The target is an ArsR family transcriptional regulator from Chloroflexota, or possibly one domain of it.

Target sequence: METKPLEIEIGLLHERICSALGDPTRILILYMLSEKGMFVNELSEALNIPQSSVSRHLRILRERNLVATERQGTAVLYTLPDKRIIVALDLMREILSSQLRQEAKITSAIHNQNSSEKKE

The site is mostly helical. One stretch runs from target E7 to Y31, taking in H14, C18, L21, G22, D23 and P24, and another includes L89, M92, R93 and L96. The binder is a 72-residue miniprotein whose second helix makes most of the contacts, while its first helix lies near target L96 and Q99.

Starting binder: SSKMEELRKELREIWRNFQRRMRELEEELEELKKSGMPPKELRKVEMIGIAERFAQFFREFHKWLKKLKEAQ

Folding the sequences together gives this model.
Amino acid sequence: METKPLEIEIGLLHERICSALGDPTRILILYMLSEKGMFVNELSEALNIPQSSVSRHLRILRERNLVATERQGTAVLYTLPDKRIIVALDLMREILSSQLRQEAKITSAIHNQNSSEKKE
Amino acid sequence: SSKMEELRKELREIWRNFQRRMRELEEELEELKKSGMPPKELRKVEMIGIAERFAQFFREFHKWLKKLKEAQ
Repeated sequence: METKPLEIEIGLLHERICSALGDPTRILILYMLSEKGMFVNELSEALNIPQSSVSRHLRILRERNLVATERQGTAVLYTLPDKRIIVALDLMREILSSQLRQEAKITSAIHNQNSSEKKE
Repeated sequence: SSKMEELRKELREIWRNFQRRMRELEEELEELKKSGMPPKELRKVEMIGIAERFAQFFREFHKWLKKLKEAQ
């Protein structure tokens, strides 16, 4: 029957997505993988971060199902199986950008209404 | 409830801080551009700055979600 869907949803957000995204290296990895699949050495080189650190972050992301793996010989290719995580981040950036433009329009309208001088 | 009102205010503050940090990044990028930073290096600074600000936002939001769960 009906559990409290919000409590279940909060638990999933808390454990899978938000905890994984609380690290700038992991966010950068997700952005890189949204462009193409990459190996650990390539991510290490692009981000100027030790391979051991990249591997640790990839393990965390993989455990949360935010990245996937494909074996290619002795190497493992990491991919972003669902680009919607990056779409969501980009939408947040777009919402913020829209809010800043709206604030600028309001400020400009007030200045035009009052005078040509900058209001402080 | 009063606790839910406090939580709503905290969420607005988390969002406002995120807006402020992103605005500060945009200003920093403009200054670096004016000082002659090459475009490839500028993009690198931009992406690192974005990632840092998202991480801080999600750390704050994660703590906020924990408080919300405890209030219910």

All structures and binding effects here are computed rather than measured, so they may be mistaken. Each round is compared with the parent sequence, the best design up to that point.

## Round 1: position 19

The first mutation is Q to E at position 19, in the binder's first helix, where glutamine rests on target L96 and hydrogen-bonds to target Q99. Predicted binding is essentially unchanged, and the parent sequence stays.

E19 only grazes L96. Binder F18 gains contact with target M92, while binder W15, F54 and F58 each lose an interaction. These shifts may cancel, or the bonds to Q99 may contribute little.

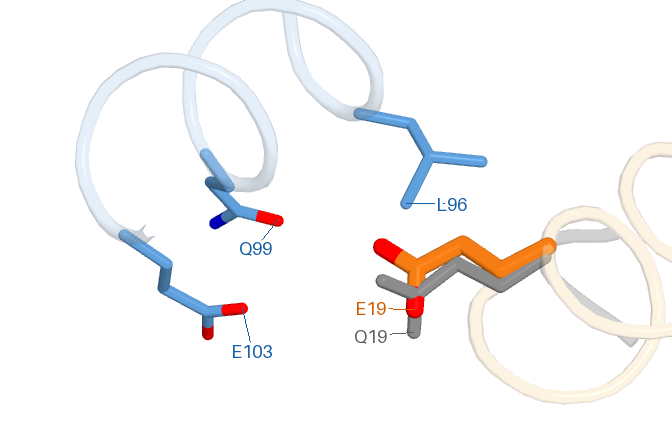
Q to E at binder position 19 near target L96, Q99 and E103, with the old side chain gray, the new one orange and target residues blue. These views use one predicted model apiece and draw its polar contacts as dashes; the discussion ignores those that don't recur across predictions.

## Round 2: position 59

Next is R to H at position 59, in the second helix. The arginine lies against target G22 and hydrogen-bonds to its backbone. The variant is a poorer predicted binder and is dropped.

H59 hardly reaches G22, and the bond is gone. Histidine is probably too short to stand in for arginine's long, flexible hydrogen-bond donor.

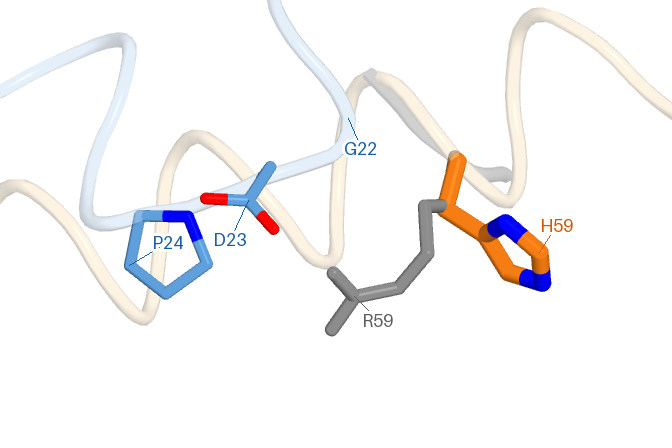
R to H at binder position 59, beside target G22, D23 and P24.

## Round 3: position 69

Near the end of the second helix comes K to L at position 69, where lysine has no lasting contact with the target. Predicted binding is stronger, and this becomes the parent sequence.

L69 settles against target E7, I10, G11 and H14. Leucine likely extends the interface by covering nonpolar surface, including that exposed by the tiny G11.

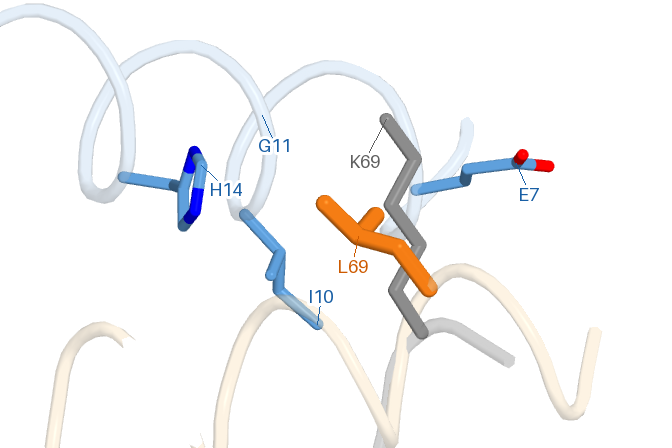
K to L at binder position 69, with target E7, I10, G11 and H14.

## Round 4: position 59

The mutation is R to S at position 59, replacing the arginine bonded to the backbone of target G22. It is predicted to impair binding, so R59 stays.

Serine makes only glancing contact with G22. Its hydroxyl can donate a hydrogen bond, but apparently sits too far away.

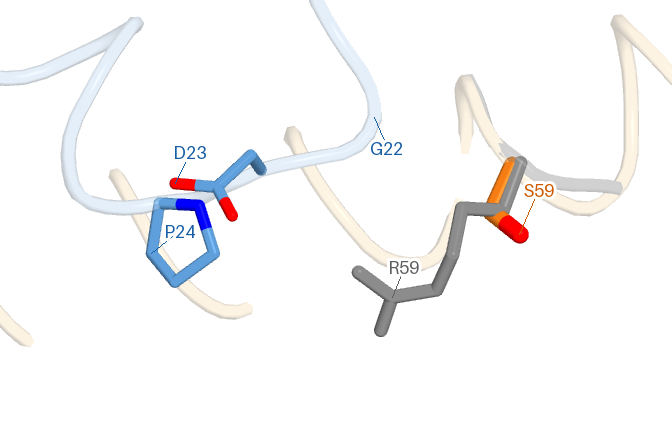
R to S at binder position 59, near target G22, D23 and P24.

## Round 5: position 57

This round tests F to L at position 57, whose ring in the second helix leans on target M92. The variant is inferior by the score and is set aside.

L57 scarcely meets M92. Methionine packs well against aromatic rings, and the smaller leucine probably leaves a gap despite being hydrophobic.

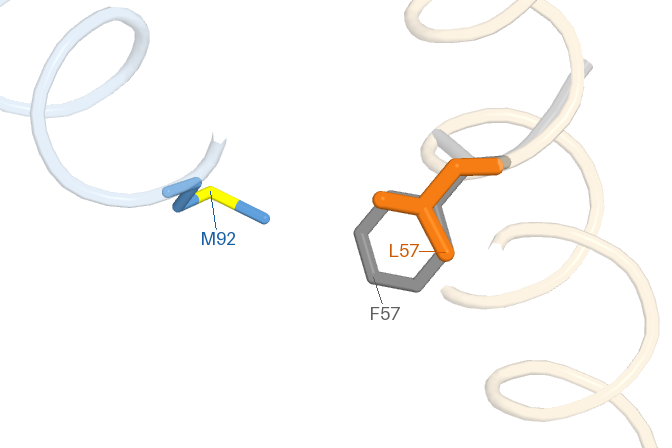
F to L at binder position 57, next to target M92.

## Round 6: position 55

Here the mutation is A to K at position 55, where the second helix sits against target G22, D23 and P24. Predicted binding is far weaker, and A55 is retained.

The variant has no reliably modelled placement on the target. A likely explanation is that this close approach has room for a methyl group but not for a long, charged chain.

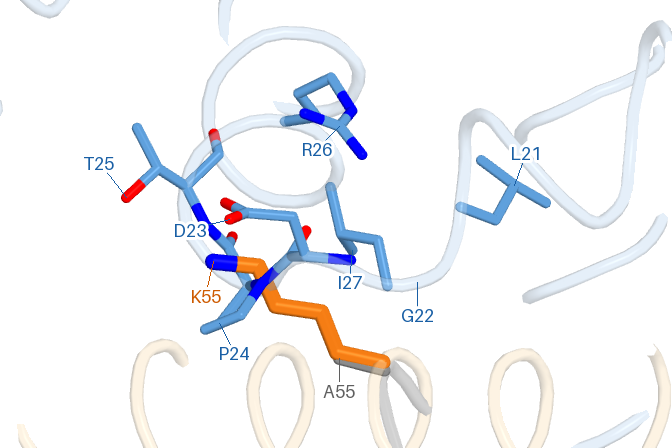
A to K at binder position 55, with the variant laid onto the earlier design's pose beside target L21 through I27.

## Round 7: position 48

The second helix takes I to V at position 48, a residue that only brushes target L28. By the score, the two designs are about equal, and the parent sequence stands.

Valine brushes L28 too. At the margin of the interface, one carbon seems to matter little.

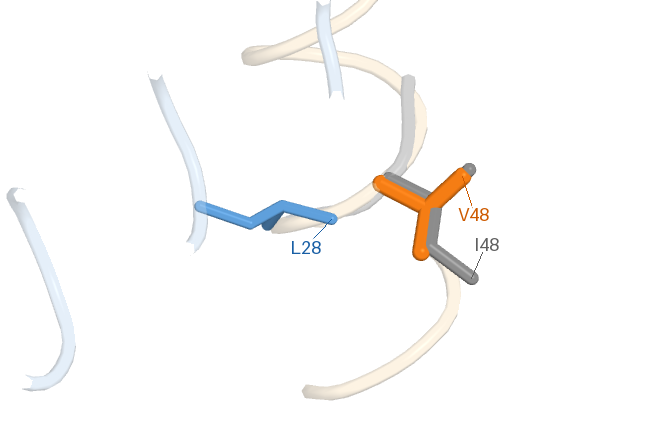
I to V at binder position 48, near target L28.

## Round 8: positions 47, 59 and 61

The mutations are M to V at position 47, R to P at position 59 and F to M at position 61. M47 contacts target Y31, R59 bonds to target G22, and F61 covers target L13 and C18. Together they are predicted to diminish binding greatly, and none is kept.

No dependable pose emerges. Proline is a suspect, since it disrupts helices and cannot make arginine's bond, but the separate effects are unknown.

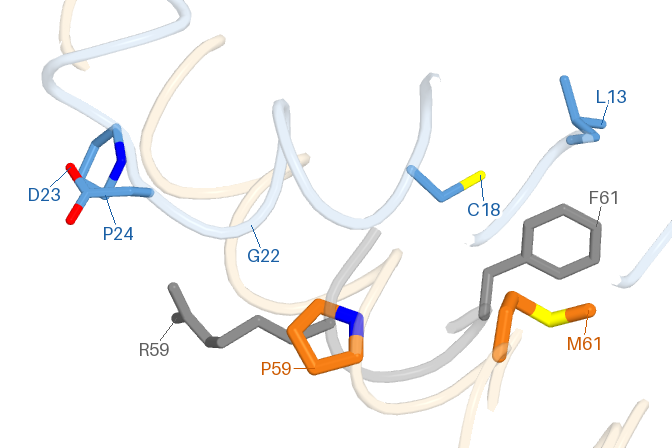
R to P at binder position 59 and F to M at position 61, with target L13, C18, G22, D23 and P24.

## Round 9: position 59

R to H at position 59 returns, now in a binder carrying L69. The arginine it replaces still bonds to target G22. Predicted binding is again weaker, and the parent sequence remains.

Histidine once more falls short of a firm contact with G22, supporting the idea that reach matters here.

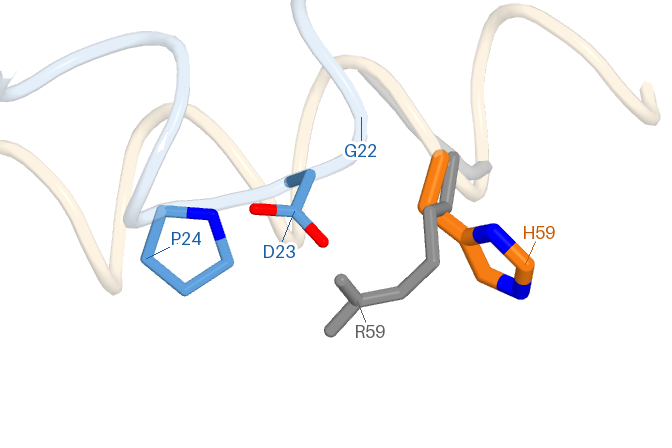
R to H at binder position 59, shown against target G22, D23 and P24.

## Round 10: positions 50, 57 and 58

This variant combines I to L at position 50, F to M at position 57 and F to L at position 58. I50 touches target R93, F57 touches target M92, and F58 nestles among target C18, L21 and L89. It is a much poorer predicted binder and is discarded.

Its position on the target is uncertain. Removing neighboring rings may hollow out the interface core, though no single mutation can be blamed.

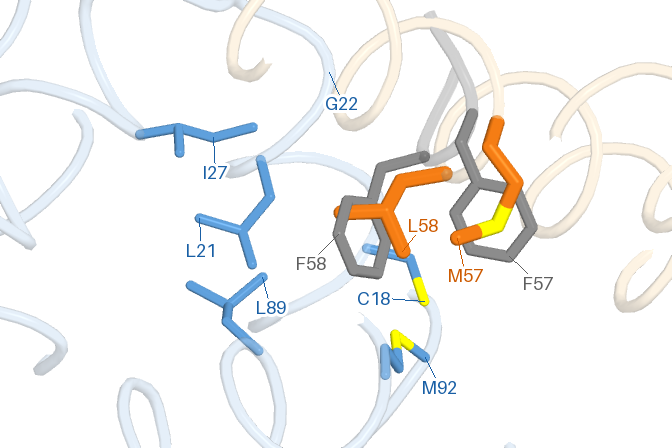
F to L at binder position 58 and F to M at position 57, with target C18, L21, G22, I27, L89 and M92.

## Round 11: position 62

The mutation is H to G at position 62, in the second helix. This histidine hydrogen-bonds to target H14 and presses against H14, C18 and S19. The change is predicted to improve binding and enters the parent sequence.

G62 has only faint contact with H14 and C18, while binder K66 now lies against H14. The contacts alone do not explain the gain. Histidine may have crowded the target, or been costly to bury despite its hydrogen bond.

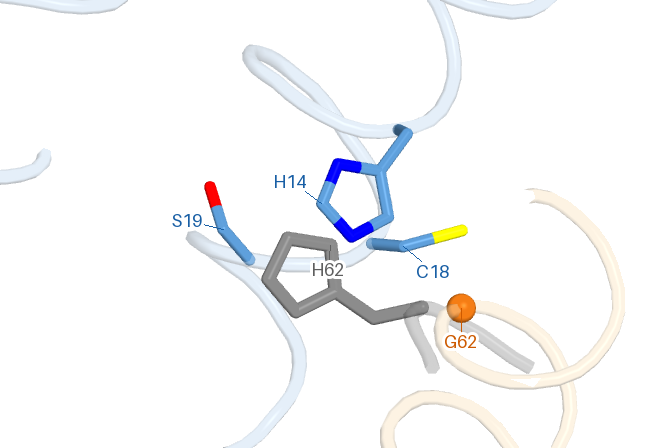
H to G at binder position 62, facing target H14, C18 and S19.

## Round 12: positions 18, 19 and 72

The round brings F to L at position 18, Q to E at position 19 and Q to L at position 72. F18 touches target M92 and L96, Q19 touches L96 and bonds to target Q99, and Q72, in the binder's tail, meets target E7. The combination is superior by the score, and all three are carried forward.

L18 and E19 both contact L96, L72 contacts E7, and binder R23 loses its salt bridge to target E103. E19 alone made little difference earlier, so the leucines may be responsible, but neither is tested separately and the contacts offer no clear reason.

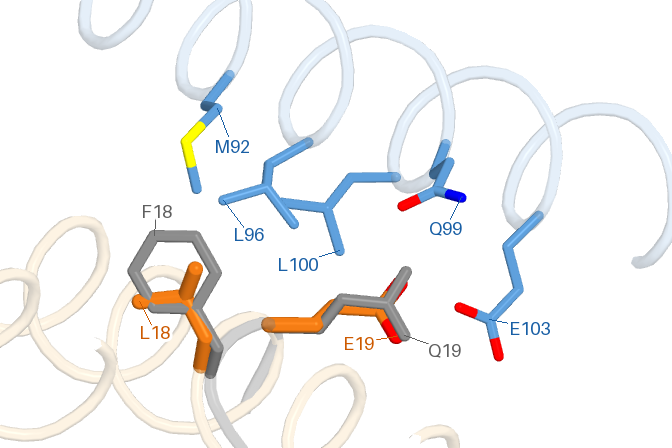
Q to E at binder position 19 and F to L at position 18, with target M92, L96, Q99, L100 and E103.

## Round 13: positions 52, 54 and 69

Now come E to K at position 52, F to Y at position 54 and L to A at position 69. E52 rests on target P24, F54 on target L89, M92 and R93, and L69 on target E7. Predicted binding is much weaker, leaving the parent sequence in place.

K52 still meets P24, and Y54 hydrogen-bonds to the backbone of L89 and R93. A69 just grazes target I10, and neither it nor binder L72 holds the E7 contact. Loosening this end, burying a hydroxyl or reversing a charge could each contribute.

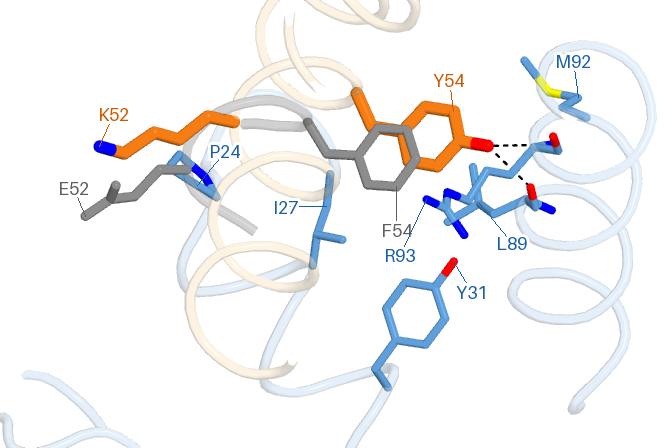
F to Y at binder position 54 and E to K at position 52, with target P24, I27, Y31, L89, M92 and R93.

## Round 14: positions 52, 59 and 62

The mutations are E to W at position 52, R to L at position 59 and G to H at position 62. E52 contacts target P24, R59 bonds to target G22, and G62 lies lightly against target C18. The set is predicted to impair binding severely and is not adopted.

W52 stays on P24, and L59 touches G22 without the bond. H62 bonds to target H14 again, binder L65 gains C18, and binder L69 shifts from E7 to H14. Earlier rounds point toward positions 59 and 62, although W52 may also play a part.

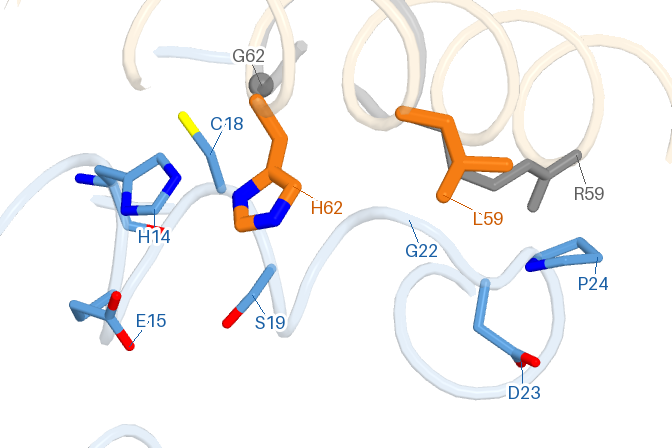
G to H at binder position 62 and R to L at position 59, with target H14, E15, C18, S19, G22, D23 and P24.

## Round 15: position 46

Early in the second helix is E to W at position 46, where glutamate just reaches target R93. This gives a poorer predicted binder, so E46 stays.

Tryptophan makes fuller contact with R93, so packing does not explain the loss. The glutamate's negative charge may suit the arginine better, even at a distance.

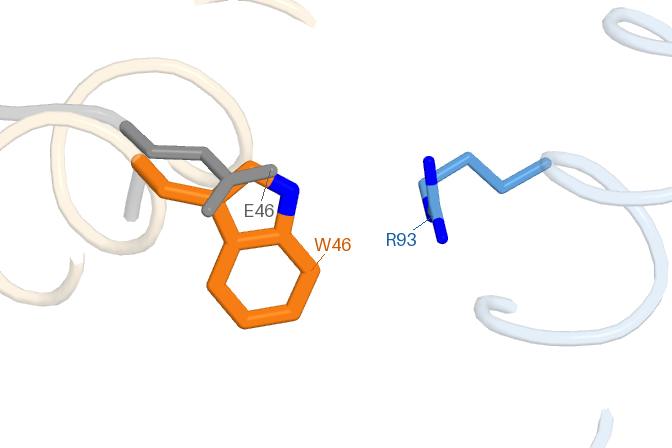
E to W at binder position 46, beside target R93.

## Round 16: positions 26, 47 and 54

This round pairs E to Y at position 26 with M to L at position 47 and F to V at position 54. E26, in the first helix, skims target L100, M47 lies on target Y31, and F54 spans target L89, M92 and R93. The variant is far inferior by the score and is dropped.

Y26 rests on L100, L47 moves to target L28, and V54 contacts target I27 instead of the ring's partners. Binder R23 regains its salt bridge to E103, while binder E19 leaves L96. Losing the central ring is a plausible cause, though it is not isolated.

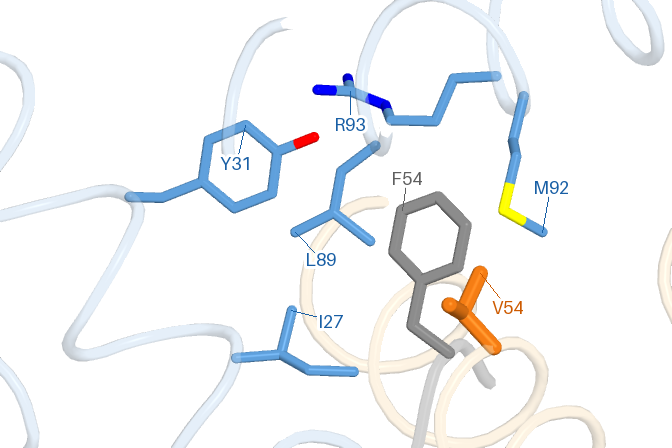
F to V at binder position 54, with target I27, Y31, L89, M92 and R93.

## What the target favors

The best design comes from round 12 and differs from the start by L18, E19, G62, L69 and L72. Its predicted binding is far stronger than the starting binder's, and its interface is modelled with confidence.

Final binder: SSKMEELRKELREIWRNLERRMRELEEELEELKKSGMPPKELRKVEMIGIAERFAQFFREFGKWLKKLLEAL

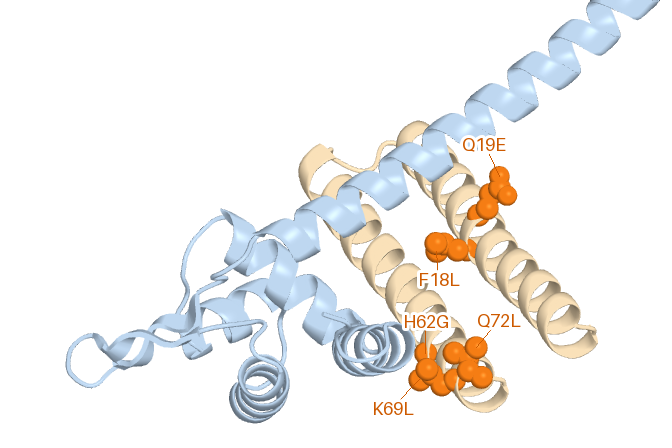
The final complex, with the target pale blue, the binder pale orange and side chains that differ from the start as orange spheres.

The predictions favor an aromatic core on the second helix: binder F54, F57, F58 and F61 over target C18, L21, L89 and M92. Only F57 is tested alone, but every variant altering these rings fares worse. Beside them, small alanines at binder positions 51 and 55 fit against target P24, and binder R59 reaches the backbone of target G22.

Toward target E7 and H14, the predictions favor glycine over histidine at binder position 62 and leucine over lysine at 69. On the first helix, binder W15, L18 and E19 cover target L96, and bonds to Q99 appear dispensable.

They argue against a long side chain at binder position 55, a smaller one at 57, a shorter one at 59 and tryptophan in place of E46. On this target, an added contact or hydrogen bond does not by itself mean stronger predicted binding.